Q: What is the target, and where is its site?

A: It is the hemolysin expression-modulating protein Hha from Escherichia coli O157:H7. The site is a mostly helical surface, together with the end of the chain.

Q: The target sequence is: MSEKPLTKTDYLMRLRRCQTIDTLERVIEKNKYELSDNELAVFYSAADHRLAELTMNKLYDKIPSSVWKFIR

The binder, a nanobody, starts as: QVQLQESGGGLVQPGGSLRLSCAASGFDMFFSLLSWVRQAPGEGREWVSVIYMFSLTTYYVDSVKGRFTIARDNVKNTLYLLMDSLKSDDTAVYYCAKISGGGSPGAKSYWGQGTQVTVSS

Modelled complex:
């Protein structure tokens, strides 16, 4: 019954269905109770990535640190 | 409802240290992207540091890397900025900020009233 573990990118593609931070929060709450500790670490990296994308209203392959200069 | 209260500023000599605190109320900071921003006299606001919510990954403006540490305590609903090796150029009012959610560039944040840090011999 082994399956290949999901990657950060796999989780990020699923999380990109979230179009608002409120929706993202609900998905994160659901997943934190369903995932093992190893899976959750990878999921959280993707969740942080998606939160930054929704905050800046832009998709990124890698979040540059310069985006934080636009926090107003 | 959303309130941020900075504290911990003061007068300190160059090379000194301070710990800034930001007490948050009216929201659960667990789902918030939080940052420190500073404003020196006669200057615009300068972003200082941000901490990611889940991985706790941190970013810093180059001028403070290796000297400042951002941290959050979700149980106490408090954000911290540990400032070491302070320089006169660090003199500013320090604000903590909560990002309110997505929009185009210039997304709005909630701000505290600030705490003054003065580095002077």
């Amino acid at each position: 019954m082994s399956e290949k573990p999901l990657t950060k990118t796999d989780y990020l593609m699923r999380l990109r269905r979230c179009q608002t931070i409120d929706t993202l929060e609900r998905v994160i709450e659901k997943n934190k109770y369903e995932l093992s500790d190893n899976e959750l670490a990878v999921f959280y990296s993707a969740a942080d990535h998606r939160l930054a994308e929704l905050t800046m209203n832009k998709l990124y392959d890698k979040i540059p640190s310069s985006v934080w200069k636009f926090i107003r | 409802q959303v309130q941020l209260q900075e504290s911990g500023g003061g007068l300190v000599q160059p090379g000194g240290s301070l710990r800034l605190s930001c007490a948050a109320s009216g929201f659960d900071m667990f789902f918030s992207l939080l940052s420190w921003v500073r404003q020196a006299p006669g200057e615009g606001r300068e972003w200082v540091s941000v901490i990611y919510m889940f991985s706790l990954t941190t970013y810093y403006v180059d001028s403070v890397k290796g000297r400042f540490t951002i941290a959050r305590d979700n149980v106490k609903n408090t954000l911290y900025l540990l400032m070491d090796s302070l320089k006169s150029d660090d003199t500013a009012v320090y604000y903590c900020a909560k990002i309110s959610g997505g929009g185009s560039p210039g997304a709005k944040s909630y701000w505290g009233q600030g705490t003054q840090v003065t580095v002077s011999s």

Both are numbered sequentially, without an antibody scheme. What kind of evidence is there?

A: All effects on binding described here, like the structures, are computed predictions and not laboratory measurements. The starting nanobody has no reliable pose on Hha.

Q: What does Ser100→Leu/Gly102→Ile do in the binder's CDR3?

A: Predicted binding is essentially unchanged. Two added hydrophobic side chains leave the pose unresolved, and the starting design remains the incumbent, the best so far.

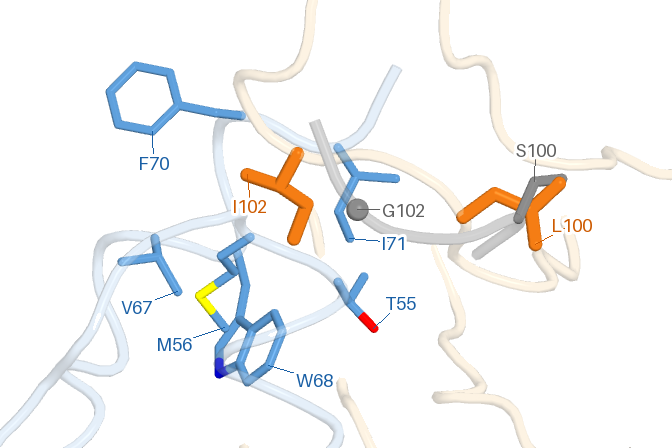
Gly102→Ile and Ser100→Leu near target Met56, Trp68 and Ile71, with the old binder overlaid on the new pose, old side chains gray, new ones orange and target residues blue. Throughout, dashed lines are the polar contacts of just the one model drawn; the description keeps to bonds found in a majority of the models.

Q: And Phe31→Tyr/Ser100→Leu/Gly102→Ile/Ala107→Pro?

A: Predicted binding is improved, and this mutant becomes the incumbent. A pose emerges in which Ile102 rests against a hydrophobic patch of Hha: Met56, Val67, Trp68, Phe70 and Ile71. In CDR1, Tyr31 lies against target Glu25 and hydrogen-bonds to Glu29. Leu100 makes no consistent contact, and Pro107 grazes target Arg72.

The mutations at 100 and 102 are insufficient by themselves, so Tyr31, Pro107 or both matter, perhaps through the new hydroxyl or a stiffer loop.

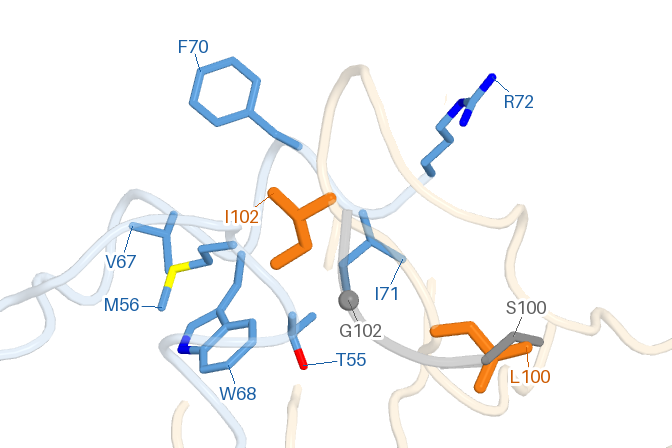
Gly102→Ile and Ser100→Leu, overlaid on the new pose beside target Met56, Trp68, Phe70 and Ile71.

Q: How does Ile102→Pro/Pro107→Ser fare?

A: It is predicted to be deleterious, with some doubt. The pose becomes uncertain. Proline may cover the hydrophobic patch less well than isoleucine, while serine at 107 may loosen CDR3.

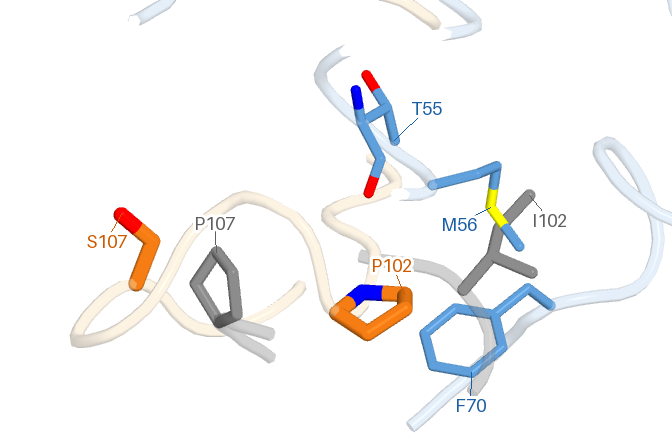
Ile102→Pro/Pro107→Ser in overlay, near target Thr55, Met56 and Phe70.

Q: What about Gly101→Asn/Ile102→Glu?

A: Predicted binding is reduced, and no dependable pose remains. In the incumbent, Gly101 forms a backbone-to-backbone hydrogen bond with target Arg72, a geometry that asparagine might disturb. Glutamate would also bring a charge into the nonpolar surroundings of Ile102, which is usually costly.

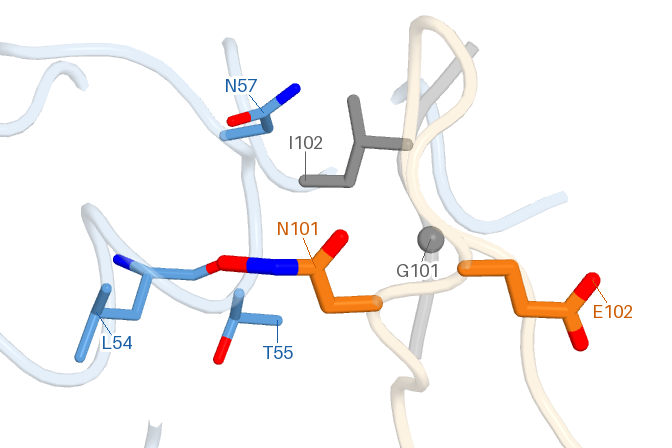
Gly101→Asn/Ile102→Glu in overlay, with target Leu54, Thr55 and Asn57.

Q: What happens with Tyr52→Met/Gly101→Val?

A: Predicted binding is probably reduced. The incumbent's Tyr52, in CDR2, sits against target Asp48 and Trp68, whereas the mutant cannot be placed with confidence. Flexible methionine may be a poor substitute for a flat ring, or branched valine may restrict the backbone that meets target Arg72.

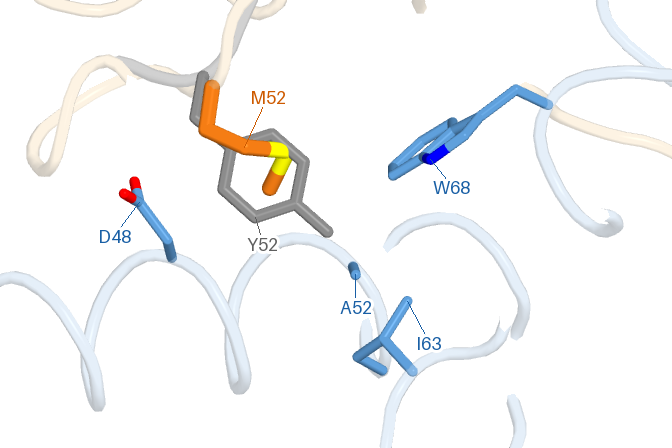
Tyr52→Met beside target Asp48, Ala52 and Trp68.

Q: And Tyr31→Phe/Ile102→Leu/Lys108→Phe?

A: This combination is predicted to be deleterious, and its pose is unresolved. Phenylalanine lacks the hydroxyl that presumably links Tyr31 to target Glu29, and leucine presents a different shape to the hydrophobic patch. Lys108 only brushes target Arg72, but none of the three can be singled out.

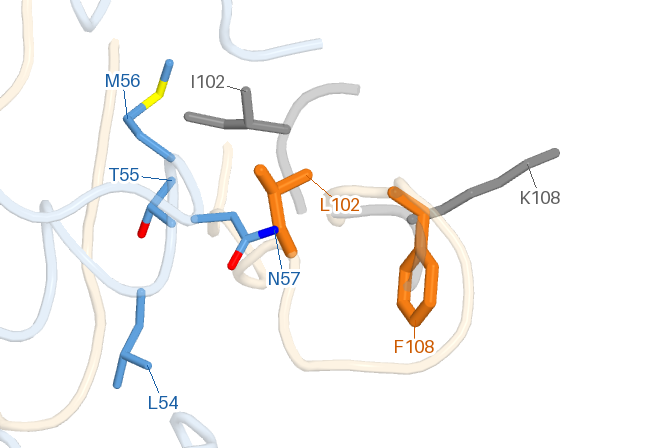
Ile102→Leu and Lys108→Phe in overlay, near target Thr55, Met56 and Asn57.

Q: What is the effect of Tyr59→Glu/Leu100→Val?

A: It is predicted to be roughly neutral, so the incumbent stays. Leu100 has no regular partner to lose, but Tyr59 in CDR2 leans on target Trp68, and the mutant has no clear pose. The contacts do not explain why the outcome holds level.

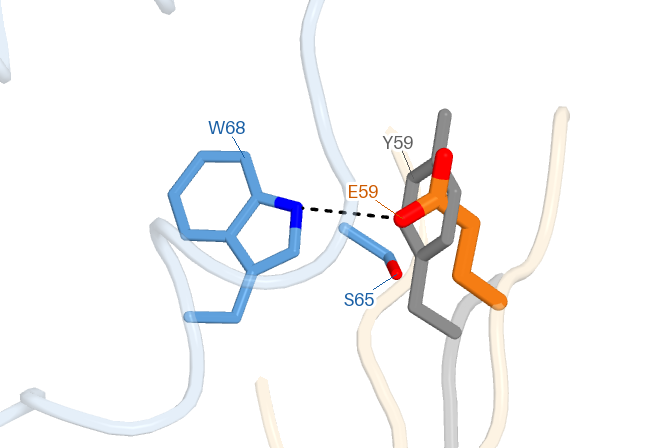
Tyr59→Glu next to target Ser65 and Trp68.

Q: What does Tyr52→Phe/Phe54→Arg/Ser55→Thr do in CDR2?

A: Predicted binding is improved, and all three mutations are carried forward. Phe52 keeps the ring against target Asp48 and Trp68 and adds target Ala52. Arg54 still lies along target Ile28 and Tyr44, but a salt bridge to Asp48 replaces the old backbone hydrogen bond. Thr55 retains a hydrogen bond to Asp48, loses serine's backbone bond to it, and now presses against both Asp48 and Tyr44.

Elsewhere, binder Phe30 gains target Tyr44, while binder Met53 and Ile99 lose target Leu51 and Trp68, respectively. Arginine plausibly suits this spot because its long stem preserves packing while its tip complements the acid, although no mutant isolates it.

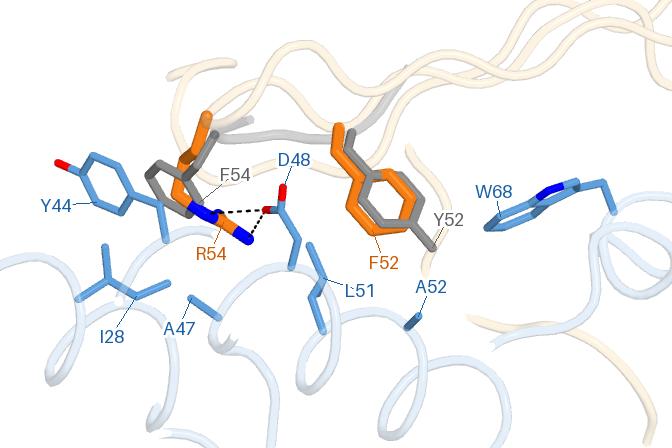
Phe54→Arg and Tyr52→Phe among target Ile28, Tyr44, Asp48 and Trp68.

Q: How about Ile99→Val/Gly106→Asp/Lys108→Asn in CDR3?

A: Predicted binding is reduced, with no trustworthy pose. In the incumbent, Ile99 touches target Thr55 and Ile71, the Gly106 backbone hydrogen-bonds to target Arg72, and Lys108 skims that arginine. Valine may have too little reach, and aspartate may disfavor a turn that glycine allows.

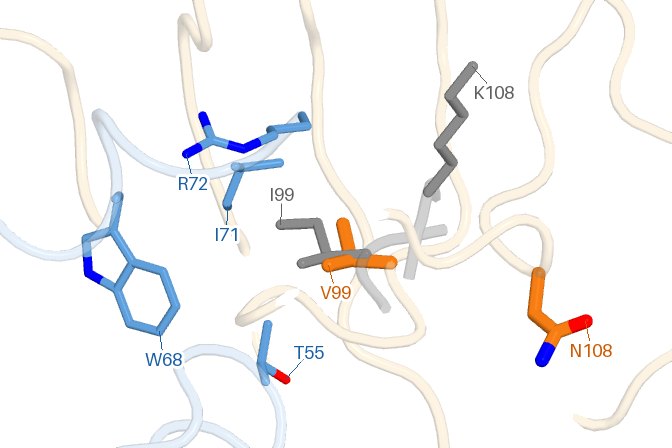
Ile99→Val and Lys108→Asn with target Thr55, Ile71 and Arg72.

Q: And Phe30→Leu/Ile102→Leu/Pro105→Glu/Ser109→Tyr?

A: Together they are predicted to be deleterious, and the placement becomes unclear. The mutant gives up the Phe30 ring on target Tyr44. It also reshapes Ile102, which by now both covers the hydrophobic patch and shares a backbone hydrogen bond with target Thr55. Pro105 and Ser109 make only glancing contacts with Hha's tail, though replacing them could alter the loop.

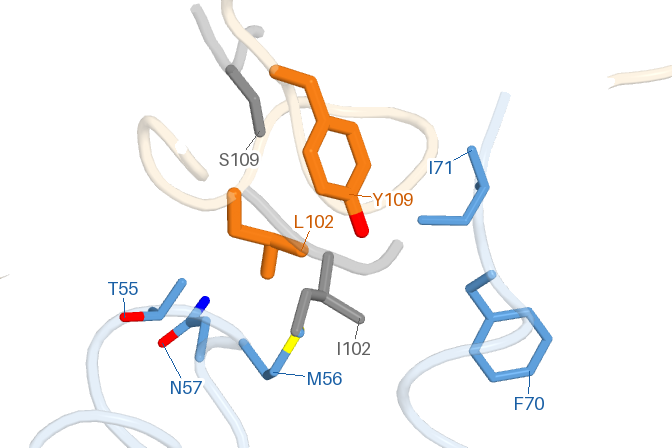
Ile102→Leu and Ser109→Tyr in overlay, near target Thr55, Met56, Phe70 and Ile71.

Q: What comes of Phe52→Met/Ser104→Asp/Pro107→Asp?

A: Predicted binding is greatly reduced, and the pose is undefined. Methionine again removes the ring beside target Asp48 and Trp68. Ser104 hydrogen-bonds to target Arg72 and Pro107 lies at its edge, so aspartates might seem natural there. Any charge attraction is apparently outweighed, perhaps by lost packing or a changed loop shape.

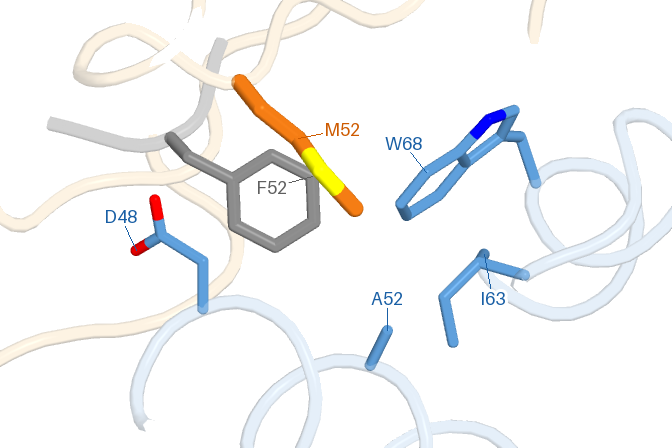
Phe52→Met beside target Asp48, Ala52, Ile63 and Trp68.

Q: What about Tyr59→Ile/Ile102→Val/Gly103→Gln?

A: Predicted binding is probably reduced, although a pose persists. Ile59 keeps target Trp68 but loses Ser65. Val102 keeps the backbone bond to target Thr55 yet no longer reaches Val67 or Phe70. Gln103 trades glycine's backbone bond with target Phe70 for packing on Met56 and a hydrogen bond to its backbone.

Binder Lys98 gains a salt bridge to target Glu25, and Ile99 and Leu100 pick up target Trp68 and Ile21. Meanwhile, binder Thr55 loses target Tyr44, and Gly106 loses its bond to Arg72. Thinner coverage of the hydrophobic patch may be part of the cost.

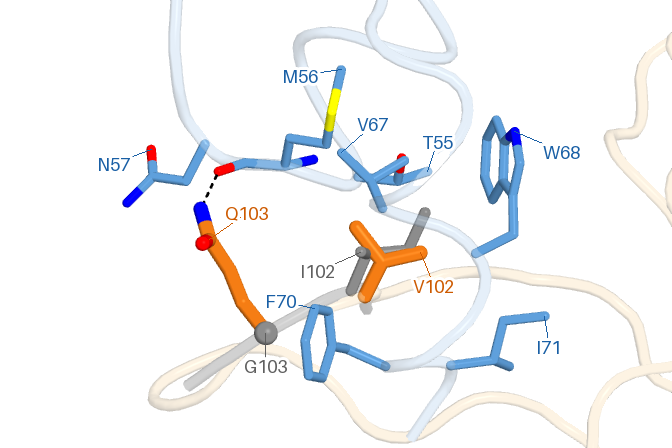
Ile102→Val and Gly103→Gln among target Thr55, Met56, Val67 and Phe70.

Q: How does Leu34→Met/Ser109→Asn compare?

A: It is predicted to be beneficial and becomes the incumbent. Position 34 in CDR1 has no lasting target contact with either side chain. Ser109 grazes target Ile71 and Arg72, and Asn109 only the latter. Binder framework Trp47 gains target Ile71, but Ile102 loses Val67, and both Gly101 and Gly106 lose their backbone bonds to Arg72. These contacts offer no clear reason for the gain.

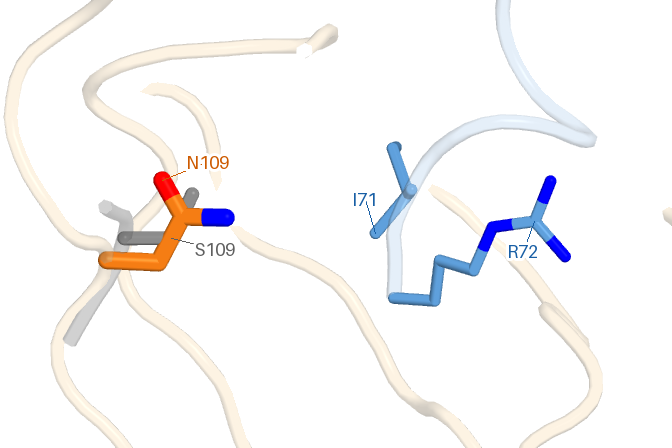
Ser109→Asn near target Ile71 and Arg72.

Q: And Tyr31→Asn/Val50→Lys/Asn109→Trp?

A: This mutant is predicted to be strongly deleterious and has no settled pose. The incumbent's Tyr31 spans target Glu25, Ile28 and Glu29, which asparagine is probably too small to do. Val50 in CDR2 meets target Trp68 and Ile71, where lysine would likely bury a charge. Tryptophan also adds bulk at a position that only skirts Arg72.

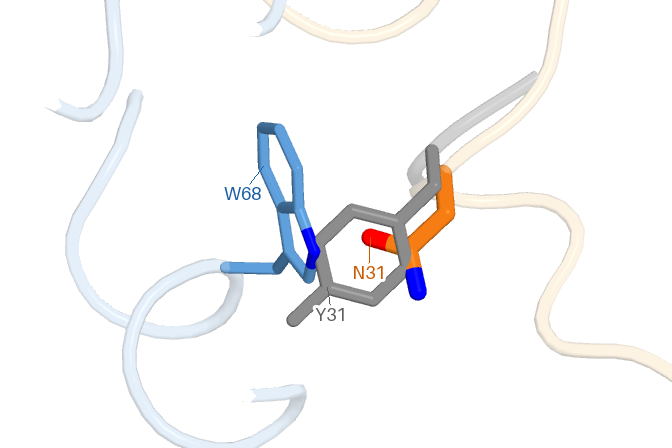
Tyr31→Asn in overlay, with target Trp68.

Q: Which design is best overall?

A: It carries Phe31→Tyr/Leu34→Met/Tyr52→Phe/Phe54→Arg/Ser55→Thr/Ser100→Leu/Gly102→Ile/Ala107→Pro/Ser109→Asn. Predicted binding is greatly improved over the start, with moderate confidence in the modelled interface.

Its sequence is: QVQLQESGGGLVQPGGSLRLSCAASGFDMFYSLMSWVRQAPGEGREWVSVIFMRTLTTYYVDSVKGRFTIARDNVKNTLYLLMDSLKSDDTAVYYCAKILGIGSPGPKNYWGQGTQVTVSS

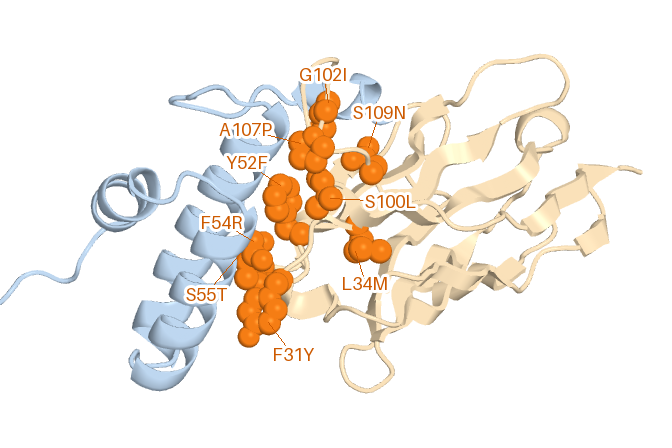
The whole final complex, with Hha pale blue, the binder pale orange and side chains that differ from the start as orange spheres.

Q: What does Hha want from a binder?

A: The predictions favor hydrophobic cover around target Trp68 and Ile71, supplied by binder Leu33, Trp47, Val50, Phe52, Tyr59, Ile99 and Ile102. They favor isoleucine at 102 and an aromatic ring at 52. Around target Asp48 and Tyr44, they favor a long positive side chain at 54 and a small hydroxyl-bearing one at 55, with rings at 30 and 31 extending the interface toward target Lys32 and Glu25.

They disfavor charges at 50 or 102, methionine at 52, and replacing Tyr31 or the CDR3 glycines at 101, 103 and 106. Because every mutant combines mutations, each of these preferences is an inference.